# Side-chain changes in a minibinder against Micrococcaceae dihydrofolate reductase

The target is dihydrofolate reductase from Micrococcaceae.

Target sequence: MHHHFSEDFLPHESARQIGMIWAHSAERVIGVDGDIPWRLPEDLAFFKHVTEGHPVIMGRKTWESIPAAFRPFSDRTNIVLTTQAETRNQVSAAGGHAVDSIAEALDIAYNSEGSEQVWIVGGGAIYEALEPMANLAVVTTVDTQVEGDTLAPELGVGWEHVTSSPAGEGWIESEKQQLRYRVDVYQRKG

Starting binder, 89 residues: GLTKDELRIKVAKKILEFIDKYYEKMAERGLKKLAFYYYVEAEDLLEGYDEKIVKILIAASEELIEEFSDDEEIVKELKEHIKLLKKLL

The predicted pose of the binder on its target:
């Protein structure tokens, strides 16, 4: 089990946290629109490890990208930002919460079990919209080249690096794929 | 007979082996994501018992049967997964 699965890896806060979690290629391409050009089981397991027990907020395309048997994510309040009635009905029938505003999404999240952390899980438009409210970012970088037009959010000078797996520089070799990756954690300053 | 733990490990391993054997056929049908999620949940089941994981794997196996309804060999293996998973409930 790698260091980023330890209970000590993410910072612990007494105040409520809003975190963003994503994986991107070396060029910062995120795989949110139906195809993931890499297969990294360790990262999906890490995603579950981080988000399980806490509410998650996603957009319509991210919800639709999850195979039906696997959505909603178990042991998490699933919140889907959408204005589309068909998606709203599908989400509600599956046991998720469909909302059409950020304010409503956060209200549901804050009243959910495990609300000390709220996780923003994609896609690109959702990261962009909620980044101003986020205070934690958990980023997997996959050492591969991918062509794409959806990029991860930029973390500007208001963010500081907190920790990584592996510590310092370097990569983890996937045990299951011929890929290297690393995880980096950032906090908003102040 | 097998203990519940032995049965859990057996079916989790059968699912993982199934994915290795048939991944290319799943990919050809646009099922890479389903295969990926099926894999990760089977690994979770291998690590420990969780009734929710068992139910998810049954549902995923049923979805794969629908996708492969024209391949009797694949359907037969998927039905065996369901049979073993149901014994864990």
């Amino acid at each position: 089990m790698h260091h980023h699965f330890s209970e000590d890896f993410l910072p612990h806060e007494s105040a409520r946290q809003i975190g963003m979690i994503w994986a991107h290629s070396a060029e910062r391409v995120i795989g949110v629109d139906g195809d993931i050009p890499w297969r990294l089981p360790e990262d999906l397991a890490f995603f579950k490890h981080v988000t399980e027990g806490h509410p998650v907020i996603m957009g319509r395309k991210t919800w639709e990208s999850i195979p039906a048997a696997f959505r909603p994510f178990s042991d998490r309040t699933n919140i889907v930002l959408t204005t589309q009635a068909e998606t709203r009905n599908q989400v509600s029938a599956a046991g998720g919460h469909a909302v059409d505003s950020i304010a409503e999404a956060l209200d549901i999240a804050y009243n959910s079990e495990g609300s000390e952390q709220v996780w923003i899980v994609g896609g690109g438009a959702i990261y962009e919209a909620l980044e101003p409210m986020a205070n934690l970012a958990v980023v997997t970088t996959v050492d591969t080249q991918v062509e794409g037009d959806t990029l991860a959010p930029e973390l500007g000078v208001g963010w500081e690096h907190v920790t990584s797996s592996p510590a310092g520089e370097g990569w983890i070799e996937s045990e299951k794929q011929q890929l290297r990756y690393r995880v980096d954690v950032y906090q908003r300053k102040g | 007979g097998l203990t519940k733990d032995e049965l859990r490990i057996k079916v989790a391993k059968k699912i993982l082996e199934f994915i290795d054997k048939y991944y290319e056929k799943m990919a050809e049908r646009g099922l890479k994501k389903l295969a990926f999620y099926y894999y990760v949940e089977a690994e979770d089941l291998l690590e420990g018992y969780d009734e929710k994981i068992v139910k998810i794997l049954i549902a995923a196996s049923e979805e794969l049967i629908e996708e492969f309804s024209d391949d009797e060999e694949i359907v037969k293996e998927l039905k065996e997964h369901i049979k073993l998973l149901k014994k864990l409930l």

Every structure and outcome here is computed, so the comparisons reflect predictions rather than measured affinities.

## Candidate 1: Y37I

Y37I scores below the starting design, which remains the parent, the design on which the next change is made. Binder Y37, on helix 2, rests against target L44, I66, P67 and F70. With isoleucine there, the binder cannot be placed reliably on the target, so there are no new contacts to inspect. A short, branched side chain probably cannot span the hydrophobic patch that the ring covers.

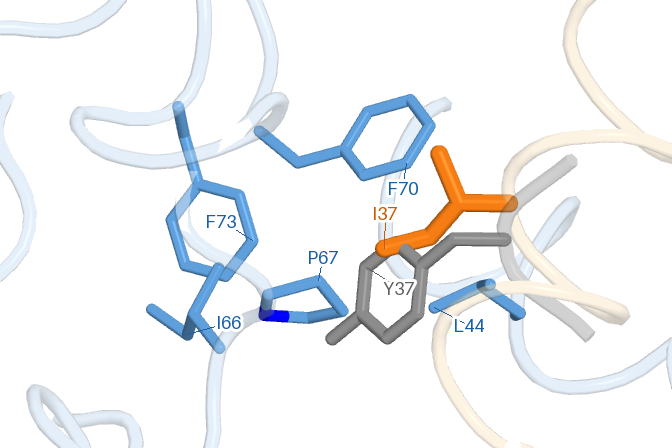
Y37I beside target L44, I66, P67, F70 and F73, with the old side chain in gray, the new one in orange and the target's residues in blue. Dashes in these pictures mark polar contacts in a single prediction; the discussion ignores those that don't recur across predictions.

## Candidate 2: V40L

V40L scores about level with the parent and is not kept. The valine, on helix 2, touches target P41 and L44. Leucine holds on to L44 but trades P41 for target A45 and K48. Elsewhere, binder D20 gains a salt bridge to target R39, while binder L34 loses touch with target F70 and binder Y37 with target I66. The longer side chain appears to redistribute contacts without a net benefit.

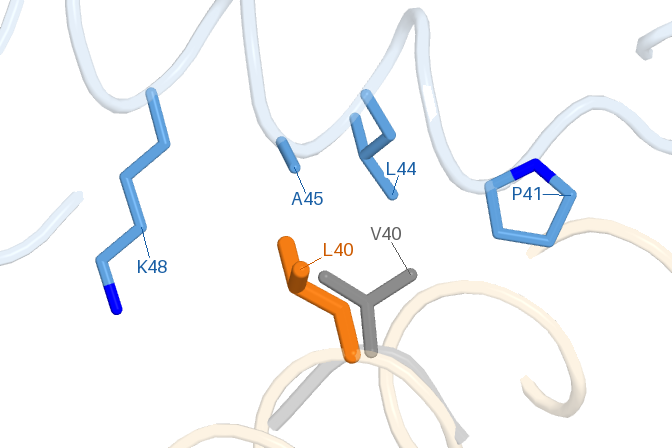
V40L with target P41, L44, A45 and K48.

## Candidate 3: K32R

With K32R, the design scores above the parent and takes its place. The lysine on helix 2 has no consistent partner, whereas arginine lies against target D35 and forms a salt bridge with it. Binder K33 and F36 both gain contact with target I36, although binder Y37 slips away from target I66. Since lysine and arginine are both positive, the advantage likely comes from arginine's longer reach and broad guanidinium group, which suit a carboxylate on a loop.

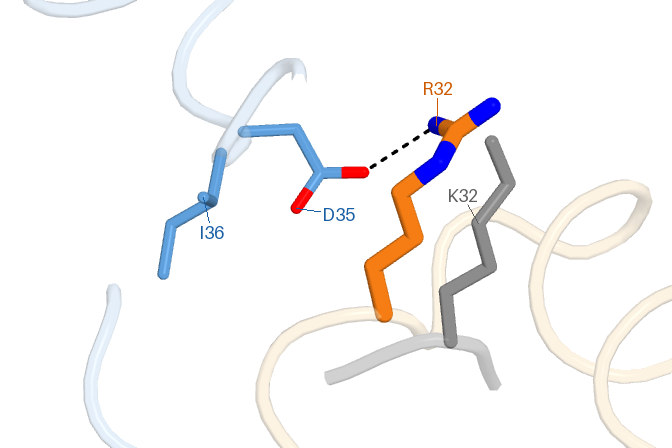
K32R with target D35 and I36.

## Candidate 4: K33R

The same substitution one position along, K33R, scores about the same as the parent, so lysine stays. Binder K33 lies along target I36, S65 and P67 and hydrogen-bonds to S65. Arginine still touches I36 and S65, but leaves P67 and bonds instead to the backbone of target G34. One hydrogen bond replaces another in what looks like an even exchange.

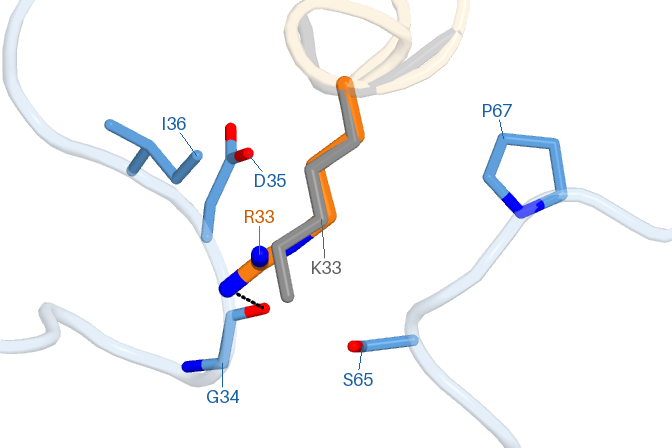
K33R among target G34, D35, I36, S65 and P67.

## Candidate 5: I19V

I19V scores above the parent and is carried forward alongside K32R. This helix 1 position only grazes target R39, whether it holds isoleucine or valine, which is one carbon smaller. The contacts do not explain the gain.

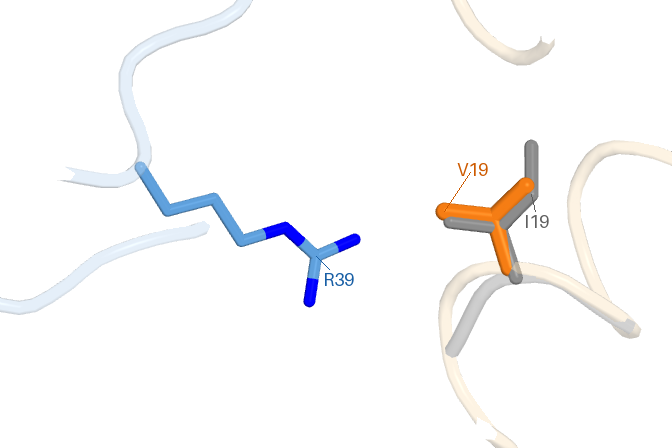
I19V near target R39.

## Candidate 6: Y23R

The Y23R candidate scores below the parent, now K32R/I19V, and is dropped. The tyrosine on helix 1 leans on target R39, while arginine finds no lasting contact. Binder F36 picks up target L40, P41 and L44, but the salt bridges from binder D20 to target R39 and from binder R32 to target D35 both disappear. A plausible reading is that a positive charge close to R39 repels it and unsettles the pairings around that loop.

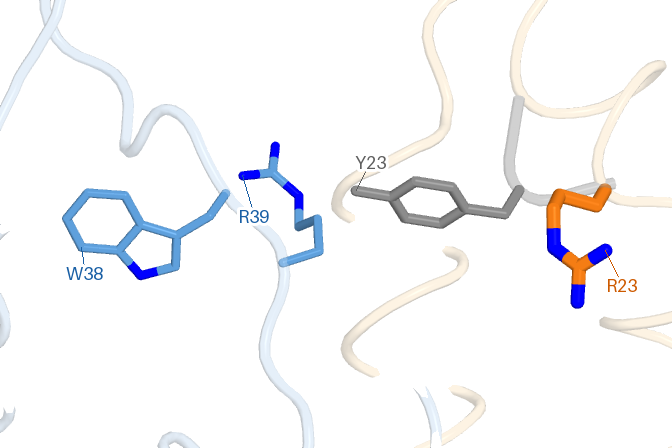
Y23R with target W38 and R39.

## Candidate 7: K33S

K33S scores on a par with the parent, which is retained. In the parent, binder K33 makes a backbone hydrogen bond to target D35, bonds to target S65 and touches target I36, S65 and P67. Serine keeps only the contact with P67. Taken with K33R, this suggests that the lysine contributes less than its many contacts imply.

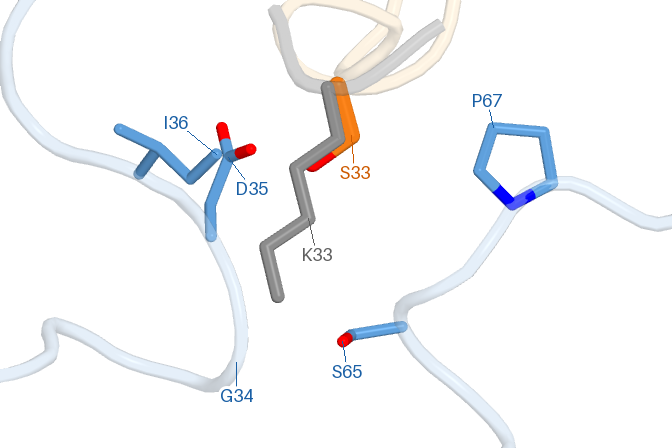
K33S with target G34, D35, I36, S65 and P67.

## Candidate 8: E63I

E63I, on helix 3, scores below the parent and is set aside. The glutamate hydrogen-bonds to the backbone of target A69. Isoleucine can touch A69, but its side chain has no polar atom to make that bond. Binder A59 also loses its contact with A69, and binder D50 comes close to the like-charged target D75. The missing hydrogen bond is a likely cost, and these other shifts may add to it.

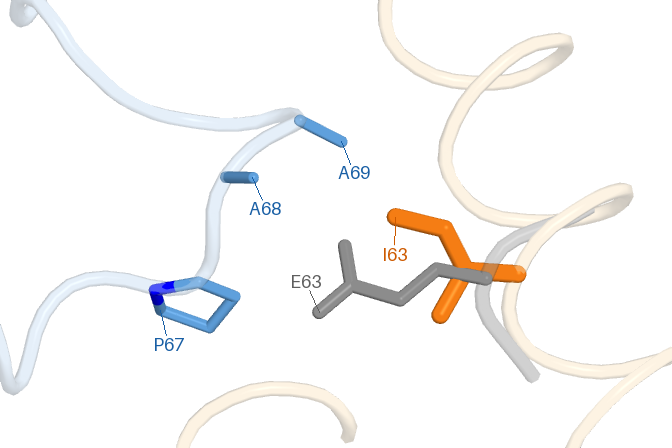
E63I beside target P67, A68 and A69.

## Candidate 9: Y38F

Y38F leaves the score essentially unchanged and is not adopted. The tyrosine on helix 2 only brushes target F70, and phenylalanine, lacking the hydroxyl, settles against it more fully. Several binder side chains already surround F70, which may be why further contact adds little.

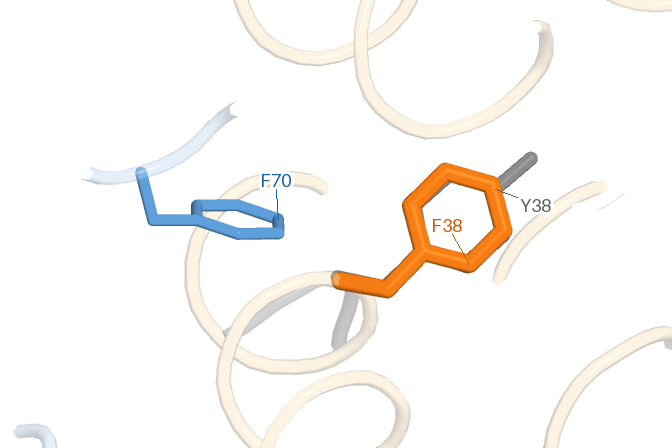
Y38F next to target F70.

## Candidate 10: D20N

With D20N, the design scores below the parent, so aspartate stays. Binder D20, on helix 1, forms a salt bridge with target R39. Asparagine is nearly the same size and still hydrogen-bonds to R39, but it is neutral. The close match in shape points to the negative charge as the useful feature.

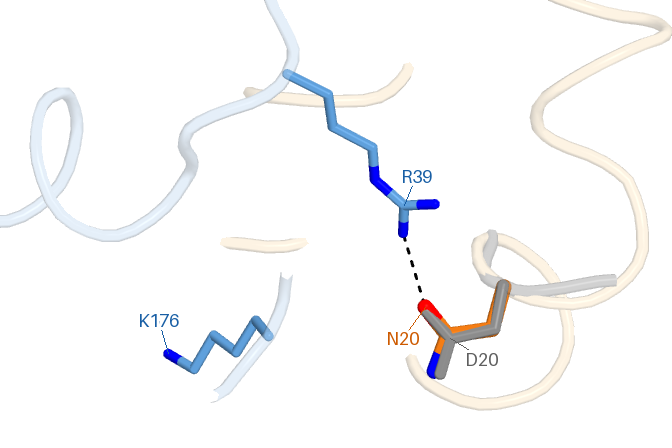
D20N with target R39 and K176.

## Candidate 11: R32Y

R32Y scores below the parent and goes no further. Tyrosine touches target D35 and R39, but offers D35 only a hydrogen bond where arginine makes a salt bridge. Binder K33 takes over the charge pairing with D35 and lets go of target I36. Meanwhile, target R39 loses both its salt bridge to binder D20 and its contact with binder Y23. The ring may be intruding on R39 at the expense of those helix 1 partners.

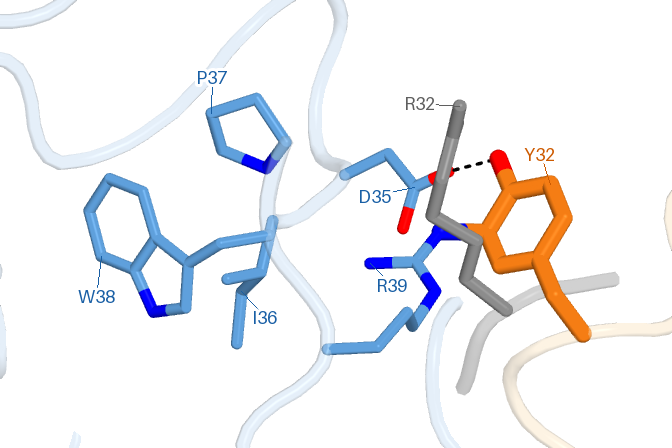
R32Y along target D35, I36, P37, W38 and R39.

## Candidate 12: D20Q

The D20Q candidate scores below the parent and is discarded. Glutamine is longer than aspartate and uncharged, and it replaces the salt bridge to target R39 with no stable contact at all. Both neutral amides fall short, whether or not they reach R39, which strengthens the inference that charge matters at binder position 20.

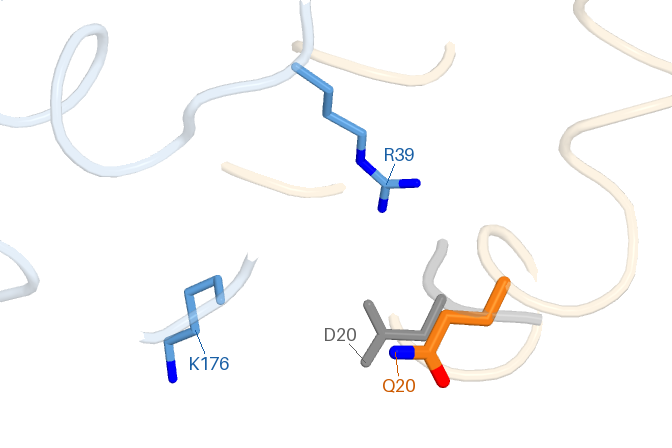
D20Q with target R39 and K176.

## Candidate 13: A60F

A60F scores far below the parent, and alanine is kept. Binder A60, on helix 3, sits directly against target F70. The phenylalanine variant yields no dependable model of the complex, so the cause has to be inferred. Where a methyl group already reaches the target's ring, a much larger side chain probably fills the space that F70 needs.

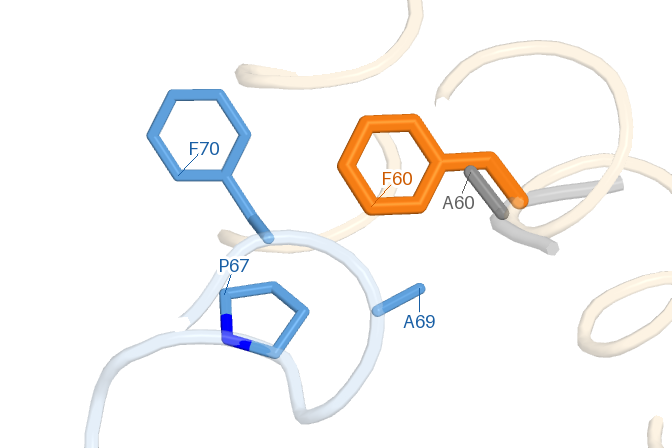
A60F with target P67, A69 and F70.

## Candidate 14: Y23E

Y23E scores roughly even with the parent, which stays as it is. Glutamate gives up the tyrosine's contact with target R39 and finds no steady replacement. As with Y23R, binder R32 parts from target D35, and binder F36 gains target L40, P41 and L44. Because these shared shifts carry no net cost here, the positive charge becomes a likelier explanation for the Y23R result than the missing ring.

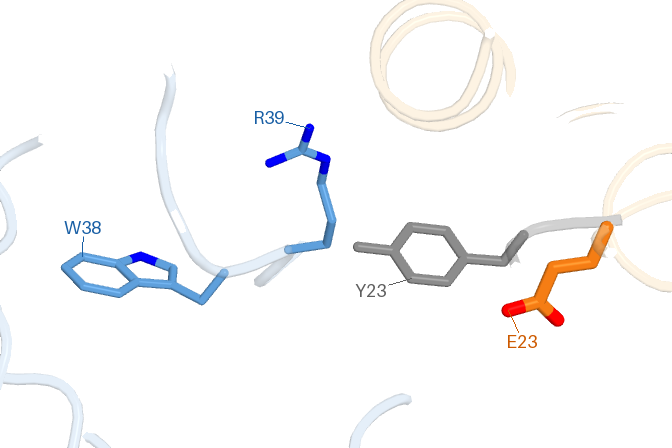
Y23E near target W38 and R39.

## Candidate 15: Y23W

With Y23W, the design scores about level with the parent, and tyrosine remains. Tryptophan rests on target R39 just as tyrosine does, and its larger ring reaches no further partner. Either aromatic face can suit an arginine, and the extra surface seems to go unused.

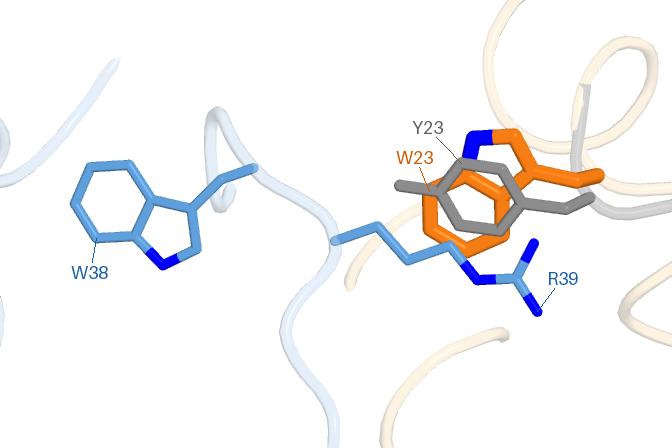
Y23W beside target W38 and R39.

## Candidate 16: F36I

F36I scores far above the parent and is kept. In the parent, the phenylalanine on helix 2 touches target loop residues I36, W38 and R39. Isoleucine keeps R39, releases the other two and reaches target L44 on the adjoining helix. New hydrogen bonds also appear, from the backbone of binder R32 to target D35 and from binder E63 to the backbone of target A68.

Reaching L44 is unlikely to be the whole reason, since phenylalanine does so in the starting design and in Y23R and Y23E. The more compact side chain may let the binder seat itself better across the site, which would fit a new bond appearing as far away as helix 3.

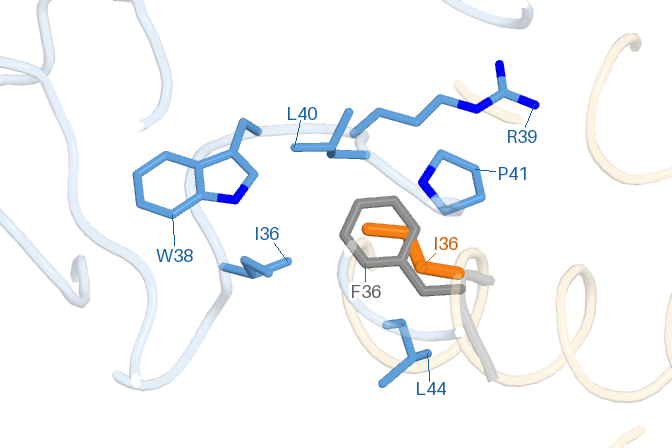
Binder change F36I among target I36, W38, R39, L40, P41 and L44.

## The resulting design: I19V/K32R/F36I

The best design in the series carries I19V/K32R/F36I. It scores far above the starting design, and its interface is predicted with confidence.

Final sequence: GLTKDELRIKVAKKILEFVDKYYEKMAERGLRKLAIYYYVEAEDLLEGYDEKIVKILIAASEELIEEFSDDEEIVKELKEHIKLLKKLL

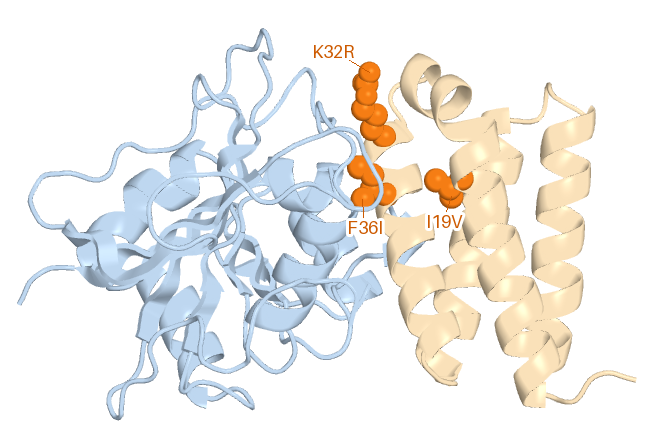
The whole final complex, with the target in pale blue, the binder in pale orange and the side chains changed by I19V/K32R/F36I as orange spheres.

## What this target wants from a binder

The predictions favor a hydrophobic center with carefully sized side chains. Binder L34, I36, Y37 and V40 on helix 2 cover target P41, L44, P67 and F70, while binder I56 and A60 meet F70 from helix 3. Position 37 does better with tyrosine than isoleucine, yet position 36 does far better with isoleucine than phenylalanine, and position 60 strongly favors alanine over phenylalanine. Leucine at 40 and phenylalanine at 38 are tolerated without benefit.

Around that center, the favored design has aspartate at 20 facing target R39, arginine at 32 against target D35, and glutamate at 63 bonding to the backbone of target A68 and A69. In the final model, R32 holds D35 through packing and a backbone hydrogen bond, so its value may not rest on a salt bridge. Valine is preferred to isoleucine at 19 for reasons the contacts do not reveal. Further salt bridges join binder E41 and D44 to target K48, binder E43 to target K176, and binder K52 to target D75, though no candidate changes those positions.

Binder position 33 accepts lysine, arginine or serine, and position 23 accepts tyrosine, tryptophan or glutamate. For stronger predicted binding, the choices to avoid are arginine at 23, a neutral amide at 20, tyrosine at 32, isoleucine at 37 or 63, and above all a bulky phenylalanine at 36 or 60.